# An antibody Fv against the methylaspartate mutase sigma subunit

The surface this antibody covers on the Bacteroidota methylaspartate mutase sigma subunit is a helix bearing aromatic, aliphatic and acidic side chains, together with a neighboring strand and loops. All structures and binding effects described here are computed, and none is measured.

Target sequence: MKALALLTTVPSDAHNWNLIFMQLLLEENGFTVINLGPCVPYDLLASACLKHNPDVVVVSTINGHGFIEGKALITETRKVPGLADTPFFIGGKLSTDATLSHLYAVELELAGYRKAFNGGDGLPDFLQQLEQIKSRKTTLSVLPPPR

Starting design: VH: QVQLQQSGPGLVKPSGTLSLTCAVSGASISDFALESWVRQSPGRGLEWIGGIFNSRKTEYSPSLKSRVTMSVDQPKNQFSLHLTSVTAADTAVYYCARPDEDGDYWGQGTLVTVSS VL: DIQLTQSPSSLSVSVGDRVTITCRASQAIYKYLAWYQQKPGKAPKLLLYAADILQSGVPSRFSGSGSGTDFTLTISSLQPEDFATYYCQHINEHMFFGGGTKVEIK

Structure prediction before any mutation:
Amino acid sequence: MKALALLTTVPSDAHNWNLIFMQLLLEENGFTVINLGPCVPYDLLASACLKHNPDVVVVSTINGHGFIEGKALITETRKVPGLADTPFFIGGKLSTDATLSHLYAVELELAGYRKAFNGGDGLPDFLQQLEQIKSRKTTLSVLPPPR
Amino acid sequence: QVQLQQSGPGLVKPSGTLSLTCAVSGASISDFALESWVRQSPGRGLEWIGGIFNSRKTEYSPSLKSRVTMSVDQPKNQFSLHLTSVTAADTAVYYCARPDEDGDYWGQGTLVTVSS
Amino acid sequence: DIQLTQSPSSLSVSVGDRVTITCRASQAIYKYLAWYQQKPGKAPKLLLYAADILQSGVPSRFSGSGSGTDFTLTISSLQPEDFATYYCQHINEHMFFGGGTKVEIK
Repeated sequence: MKALALLTTVPSDAHNWNLIFMQLLLEENGFTVINLGPCVPYDLLASACLKHNPDVVVVSTINGHGFIEGKALITETRKVPGLADTPFFIGGKLSTDATLSHLYAVELELAGYRKAFNGGDGLPDFLQQLEQIKSRKTTLSVLPPPR
Repeated sequence: QVQLQQSGPGLVKPSGTLSLTCAVSGASISDFALESWVRQSPGRGLEWIGGIFNSRKTEYSPSLKSRVTMSVDQPKNQFSLHLTSVTAADTAVYYCARPDEDGDYWGQGTLVTVSS
Repeated sequence: DIQLTQSPSSLSVSVGDRVTITCRASQAIYKYLAWYQQKPGKAPKLLLYAADILQSGVPSRFSGSGSGTDFTLTISSLQPEDFATYYCQHINEHMFFGGGTKVEIK
């Protein structure tokens, strides 16, 4: 059974063509994808996570509000019972000030994202993280027989 | 200012290959979420041919997939369309395009006629 | 693949009229719908994306609505420059267009 990714963005981000690219990338890497579309409110995201129980949540945003709204997103989501440990990734344009983006990525990870990626430079690390998610899913699906 | 300039022959013989190029100025193709080709037969509606997402992932219309290829030449900042085994049904105005929330850019259009 | 059905295929209207064009998807597509305007001899122009968000520079008399399967483009008071053909498009991996709606002078 394929790993399930829930693909979303921040509430202020209306970029829909980038979300289609991200869905195709996730599908190419062996995920079933639920794509929530542009402009996703935090409560809709939380409800979708509870409904679908994804193996990973991918927050993709390119409007430059990724740090501010991404931090609020994970803070509110971790308050929801059942979502304390769900893996969340965030990537794209985290802020309009590129000189602070790596510091914001660290702060997002401290706030509860499993990994934060800045721009296209983060793509190789993102793909490696996806492989770790898939590996965990496969291990849980194939148990050795009892001795 | 971002501009898309089309080039390529406007007449193609039946069973031949239609080849068009779109040159981009004022922006890098590597920054596009999608670059695509659209066509319109005379007096008819718009038909999406295919696109390249993030200059990395190519998708084609299912009805044309067996005959179409698209490519990006990043050093020249250009992308291209090739459609093989053409017939009169492929006679259309062809547009390259970058529709996006951050800017909507279209080429000038190229009428390609498939005729002996 | 998801089919888009536009209606009407054409309409004759007068300046100042309220114009409503519909686009129906064969399956739910959330807000992954764009609207385009095309004038004869010109490339299409993006009007709305995400079903209801106006592209920069598009006049406020244009509006969109819908999520799921039923979408509407509305022109609140038609202007002379609004006589054109309008297309909806599903934003996905295959980007199919609707059949178009021609808005012409009465």

Numbering is sequential along each chain rather than by an antibody scheme. Binder residues are marked VH or VL, and each mutant is compared with the working design, the best one so far.

## Around target Trp17 and the neighboring strand

The first mutant combines VH Leu34 to Phe, VH Asp102 to Asn and VL Ala50 to Lys, and is predicted to be strongly deleterious. The original residues touch target Trp17, His15 and Pro38, respectively. The mutant cannot be placed reliably on the target, so its contacts offer no explanation.

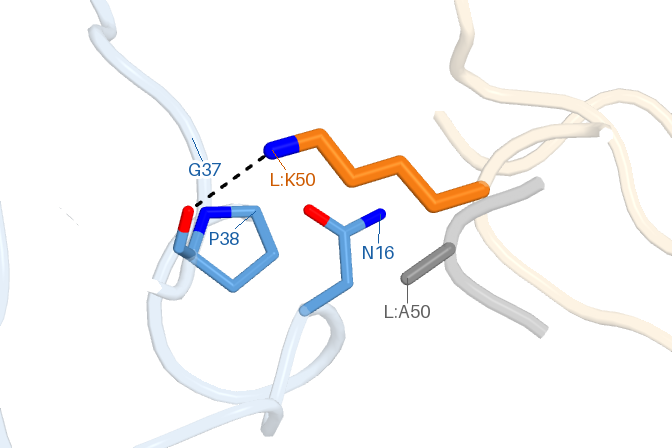
VL Ala50 to Lys near target Asn16, Gly37 and Pro38, with the old side chain gray, the new one orange and target residues blue. In every panel, a dashed line is a polar contact in that particular model; the discussion ignores those that don't recur across predictions.

VH Glu101 to Asp with VL Tyr32 to Gln is predicted to be neutral, and is not kept. The shorter acid loses its hydrogen bond to the target Asn16 backbone. The glutamine retains only target Asn35 from the tyrosine's broad footprint, which includes Ile20 and Pro38. The binder also shifts, and a new salt bridge from VH Lys57 to target Glu28 may help offset these losses.

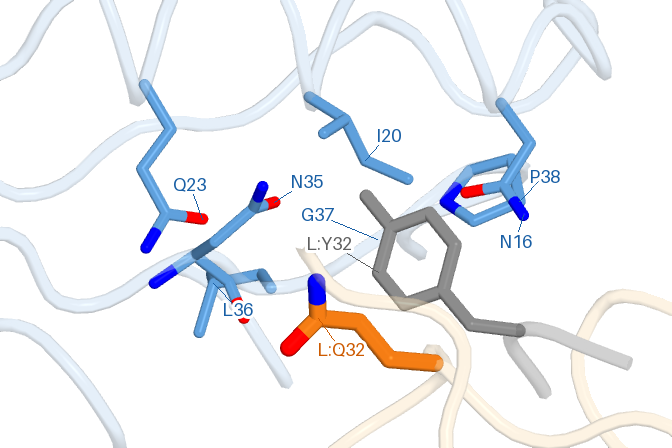
VL Tyr32 to Gln beside target Asn16, Ile20, Asn35 and Pro38.

Together, VH Leu34 to Ile, VH Pro99 to Ala and VL Ile91 to Val are computed to be unfavorable. All three original side chains rest against target Trp17. VH Ile34 still does, but VH Ala99 only grazes it and VL Val91 meets target Asn16 instead. The smaller side chains probably leave the indole ring less well enclosed.

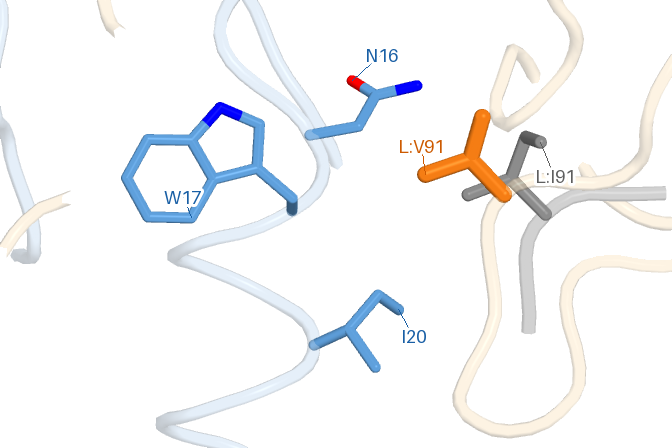
VL Ile91 to Val with target Asn16, Trp17 and Ile20.

A strongly deleterious effect is predicted for VH Pro99 to Tyr, VL Ile91 to Tyr and VL Asn92 to Leu. No dependable binding arrangement emerges. The first two positions both border target Trp17 in the working design, so a pair of tyrosines may overcrowd it.

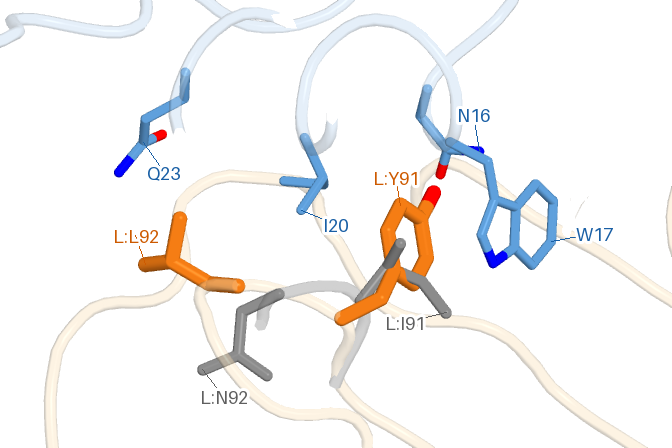
VL Ile91 to Tyr and VL Asn92 to Leu, overlaid on the working design's pose, near target Asn16, Trp17, Ile20 and Gln23.

Pairing VH Leu34 to Trp with VL Tyr32 to Gln is computed to be highly unfavorable, and again leaves the complex uncertain. The same glutamine appears in the neutral mutant above, so suspicion falls on the tryptophan. Like phenylalanine, it may be too bulky for the leucine's place beside target Trp17.

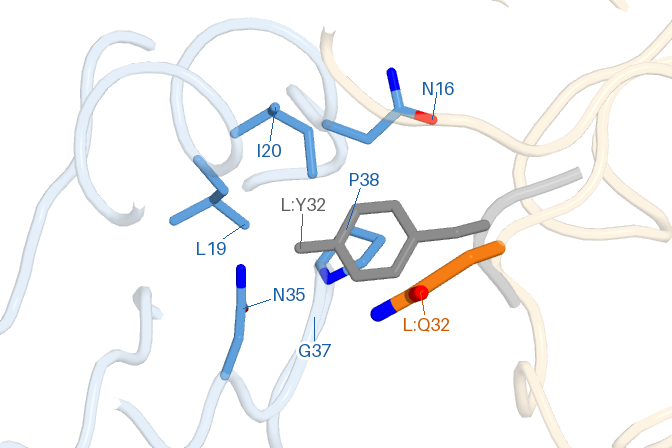
VL Tyr32 to Gln, superimposed on the working design's pose, near target Ile20, Asn35 and Pro38.

The mutant carrying VH Glu59 to Asp, VL Tyr30 to His and VL Glu93 to Pro is predicted to be strongly deleterious. VL His30 gains a hydrogen bond to the target Leu36 backbone but gives up the tyrosine's contact with Gly37 and Pro38. VH Asp59 scarcely reaches target Leu24, although VL Pro93 still touches it. The lost packing plausibly outweighs the new bond.

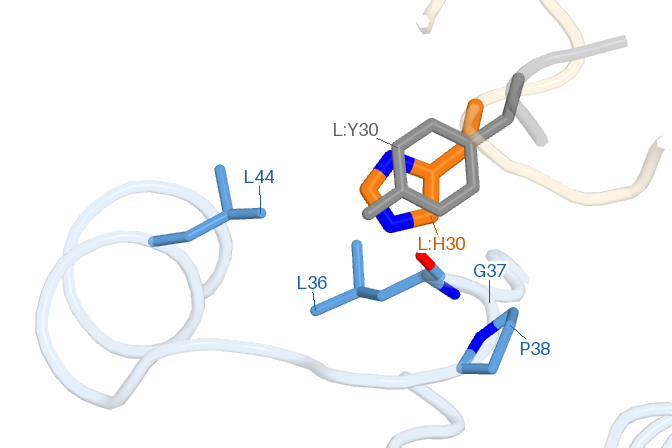
VL Tyr30 to His beside target Leu36, Gly37, Pro38 and Leu44.

## Along the helix, from target Asn16 to Glu28

VH Phe53 to Leu plus VL Tyr32 to Lys is computed to be highly unfavorable. The phenylalanine covers target Ile20, Phe21 and Leu24, while the tyrosine spans helix and strand and hydrogen-bonds to target Asn35. Removing both rings may cost too much nonpolar contact, though there is no trustworthy model of this complex to confirm it.

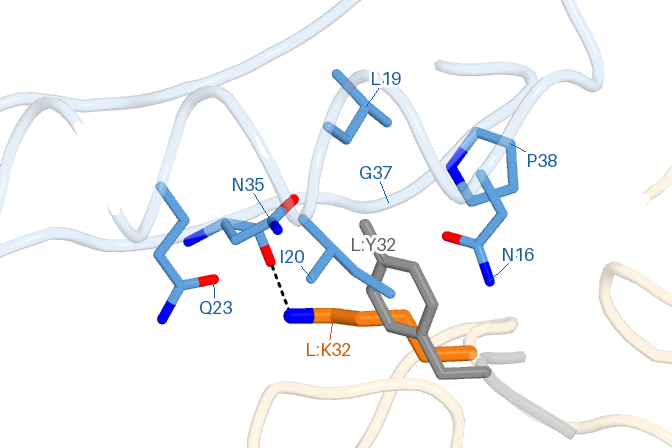
VL Tyr32 to Lys among target Asn16, Ile20, Asn35 and Pro38.

VH Lys57 to Phe plus VH Asp100 to Ala is predicted to be beneficial, and both substitutions enter the working design. Where the lysine meets only target Leu24, the ring lies against Phe21, Leu24, Leu25 and Glu28, a likely better match for this largely hydrophobic patch. VH Arg56 gains a salt bridge to target Glu28, while VH Asp102 lets go of target His15. VH position 100 makes little contact before or after, but its contribution cannot be separated.

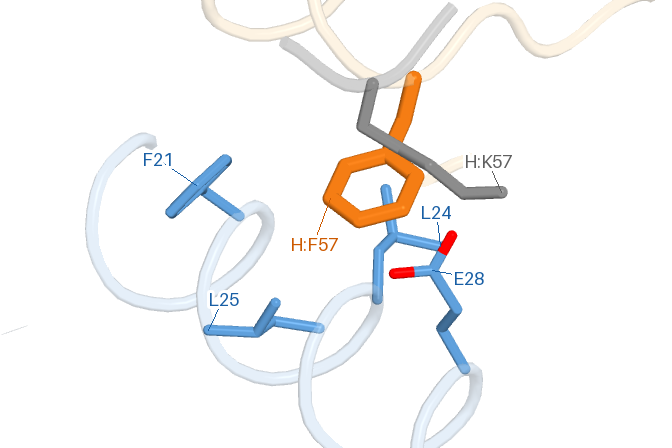
VH Lys57 to Phe with target Phe21, Leu24, Leu25 and Glu28.

Combining VH Phe57 to Tyr, VH Pro99 to Phe and VL Tyr32 to Met is computed to be favorable, and all three are carried forward. VH Tyr57 loses target Leu25 but adds a hydrogen bond to Glu28. VH Phe99 presses against target Trp17, which the proline by this stage only brushes. VL Met32 keeps just target Asn35 and Gly37, without the tyrosine's hydrogen bond, so it may be tolerated more than helpful.

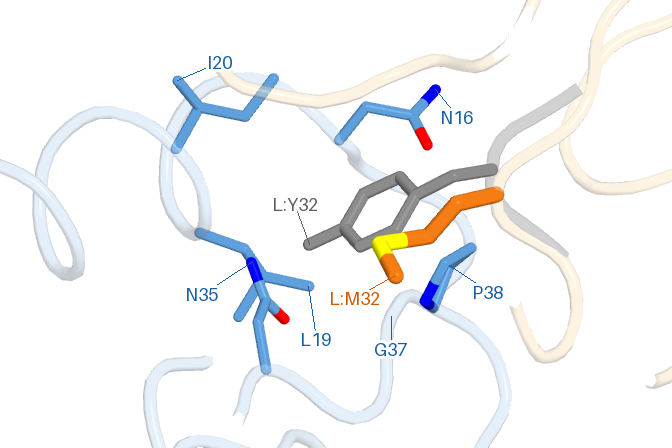
VL Tyr32 to Met near target Ile20, Asn35, Gly37 and Pro38.

## The CDR3 loops and their neighbors

For VH Phe99 to Tyr, VL Lys31 to Tyr and VL Ile91 to Leu, the predicted effect is strongly deleterious. VH Tyr99 hardly meets target Trp17, and VL Leu91 leaves it, although its backbone now bonds to target Asn16. VL Tyr31 only skims target Pro38, where the lysine rests. VH Glu101 also loses its hold on target Trp17, suggesting that looser contact around this residue is the main cost.

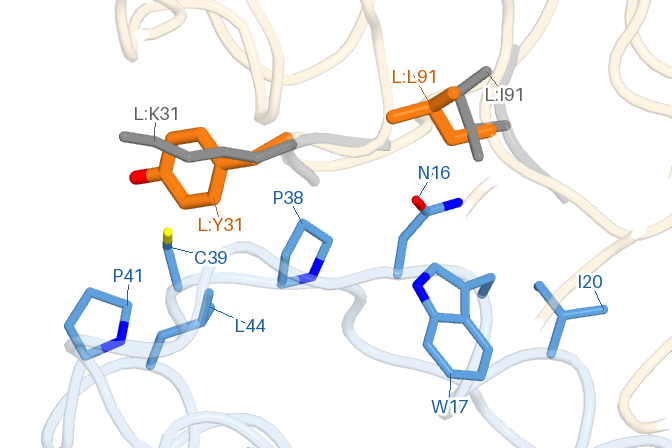
VL Ile91 to Leu and VL Lys31 to Tyr with target Asn16, Trp17, Pro38 and Cys39.

For VH Ala100 to Ser, VL Ile91 to Thr and VL Glu93 to Lys, the predicted effect is beneficial, and this mutant becomes the working design. VL Glu93 sits close to the like charge of target Glu27, whereas the lysine forms a salt bridge with it. VL Thr91 trades nonpolar contact for hydrogen bonds to target Asn16 from both backbone and side chain. VH Ser100 keeps the alanine's backbone bond to target Trp17. Either VL substitution could explain the gain, which comes despite VH Glu59 now lying near target Glu27.

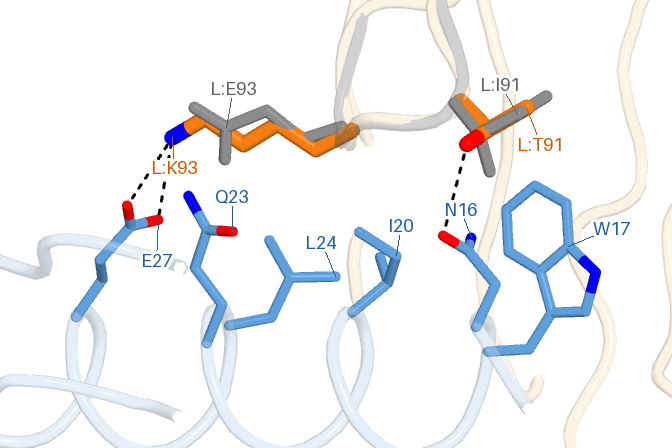
VL Glu93 to Lys and VL Ile91 to Thr with target Asn16, Trp17, Leu24 and Glu27.

VH Tyr57 to His with VH Phe99 to Tyr is computed to be highly unfavorable. The smaller histidine keeps target Phe21 and Leu24 but no longer reaches Glu28. VH Tyr99 again makes only glancing contact with target Trp17, and VH Ser100 loses its bond there. Every mutant with this tyrosine fares poorly, hinting that its hydroxyl is hard to accommodate, though it is never tested alone.

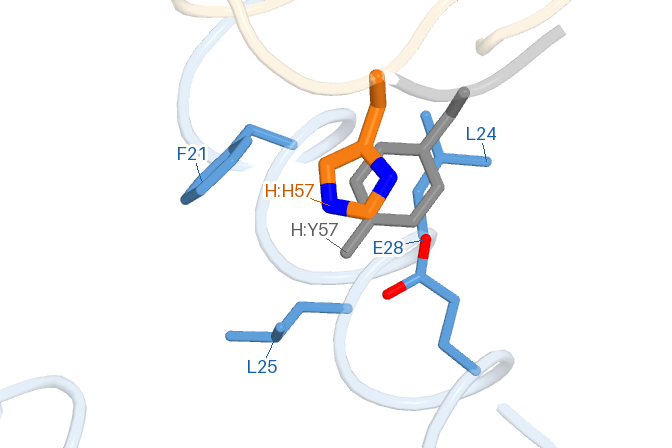
VH Tyr57 to His beside target Phe21, Leu24, Leu25 and Glu28.

Changing VH Phe99 to Lys and VL Thr91 to His is predicted to be strongly deleterious. The lysine still touches target Trp17 but brings a charge into a mostly nonpolar setting. The histidine keeps the backbone bond to target Asn16 and lacks the threonine's side-chain bond. VH Ser100 and VH Glu101 lose hydrogen bonds too, so the polar network at the start of the helix appears disturbed.

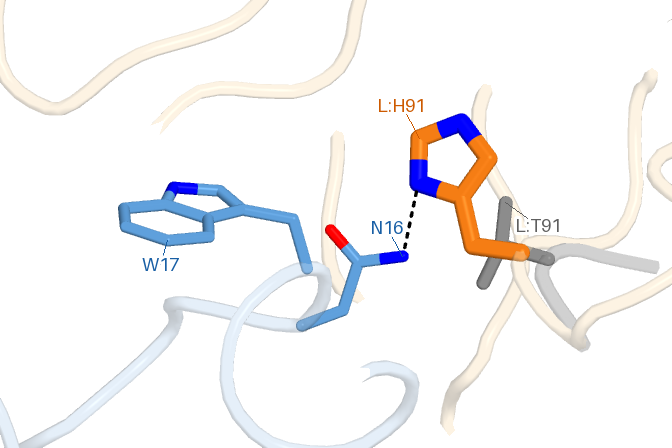
VL Thr91 to His next to target Asn16 and Trp17.

A neutral result is predicted for VH Tyr57 to Phe, VH Glu101 to Asp and VL Asn92 to Gly, leaving the working design unchanged. VH Phe57 exchanges the hydrogen bond to target Glu28 for contact with Leu25. VH Asp101 still bonds to the backbone of target Asn16 and Trp17, but loses Asn18 and Ile62. VL position 92 is peripheral either way, and VL Thr91 gains contact with target Trp17. These small changes seem to balance.

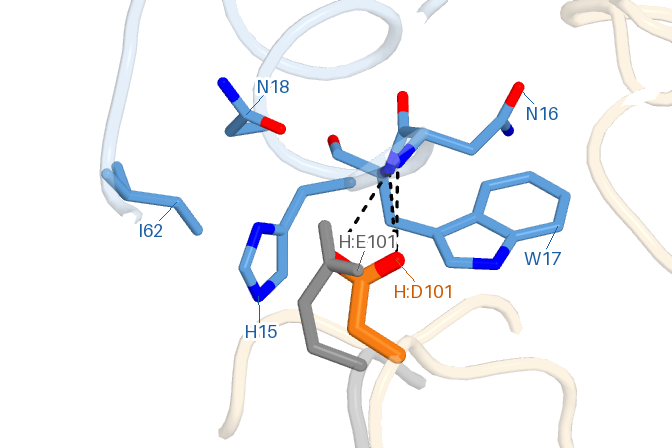
VH Glu101 to Asp with target His15, Asn16, Trp17, Asn18 and Ile62.

The combination of VH Phe53 to Trp, VH Asn54 to Gly and VL Asn92 to Phe is predicted to be neutral and is not adopted. VH Trp53 retains target Trp17 and Leu24 while swapping Phe21 for Ile20, and VH Gly54 gives up only a marginal contact. VL Phe92 settles against target Gln23, but VH Leu34 and VH Ser100 lose interactions with target Trp17, perhaps cancelling any gain.

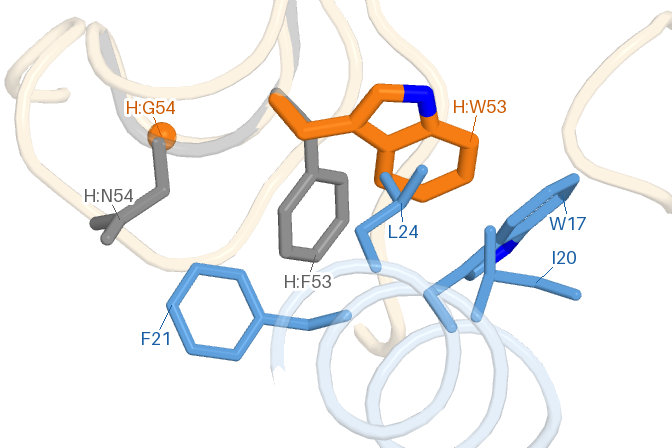
VH Phe53 to Trp and VH Asn54 to Gly near target Trp17, Ile20, Phe21 and Leu24.

## The whole interface

The best design carries VH Tyr57, Phe99 and Ser100 with VL Met32, Thr91 and Lys93. Relative to the start, this set of substitutions is computed to be highly favorable, and its interface is modelled with confidence.

Final design: VH: QVQLQQSGPGLVKPSGTLSLTCAVSGASISDFALESWVRQSPGRGLEWIGGIFNSRYTEYSPSLKSRVTMSVDQPKNQFSLHLTSVTAADTAVYYCARFSEDGDYWGQGTLVTVSS VL: DIQLTQSPSSLSVSVGDRVTITCRASQAIYKMLAWYQQKPGKAPKLLLYAADILQSGVPSRFSGSGSGTDFTLTISSLQPEDFATYYCQHTNKHMFFGGGTKVEIK

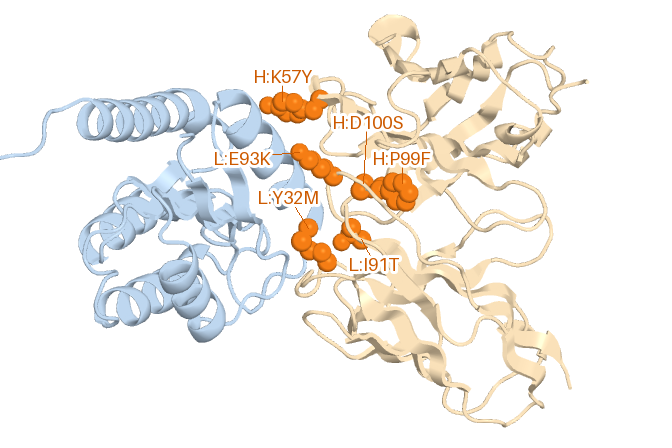
The final complex, with the target pale blue, the binder pale orange and side chains that differ from the start shown as orange spheres.

The predictions favor a fitted nonpolar surround for target Trp17, supplied by VH Leu34, Phe53 and Phe99 and VL Met95. Beside it, they favor an acid at VH 101 to accept hydrogen bonds from the helix backbone, and a small hydroxyl side chain at VL 91 for target Asn16. Farther along, phenylalanine or tyrosine at VH 57 covers target Phe21 and Leu24, while positive charges at VL 93 and VH 56 pair with target Glu27 and Glu28. VL Tyr30 and Met32 cover the neighboring strand and loop.

The predictions argue against large rings at VH 34, tyrosine or lysine at VH 99, rings at VL 91, and shrinking several side chains around target Trp17 at once. Because every mutant combines substitutions, each of these preferences is an inference.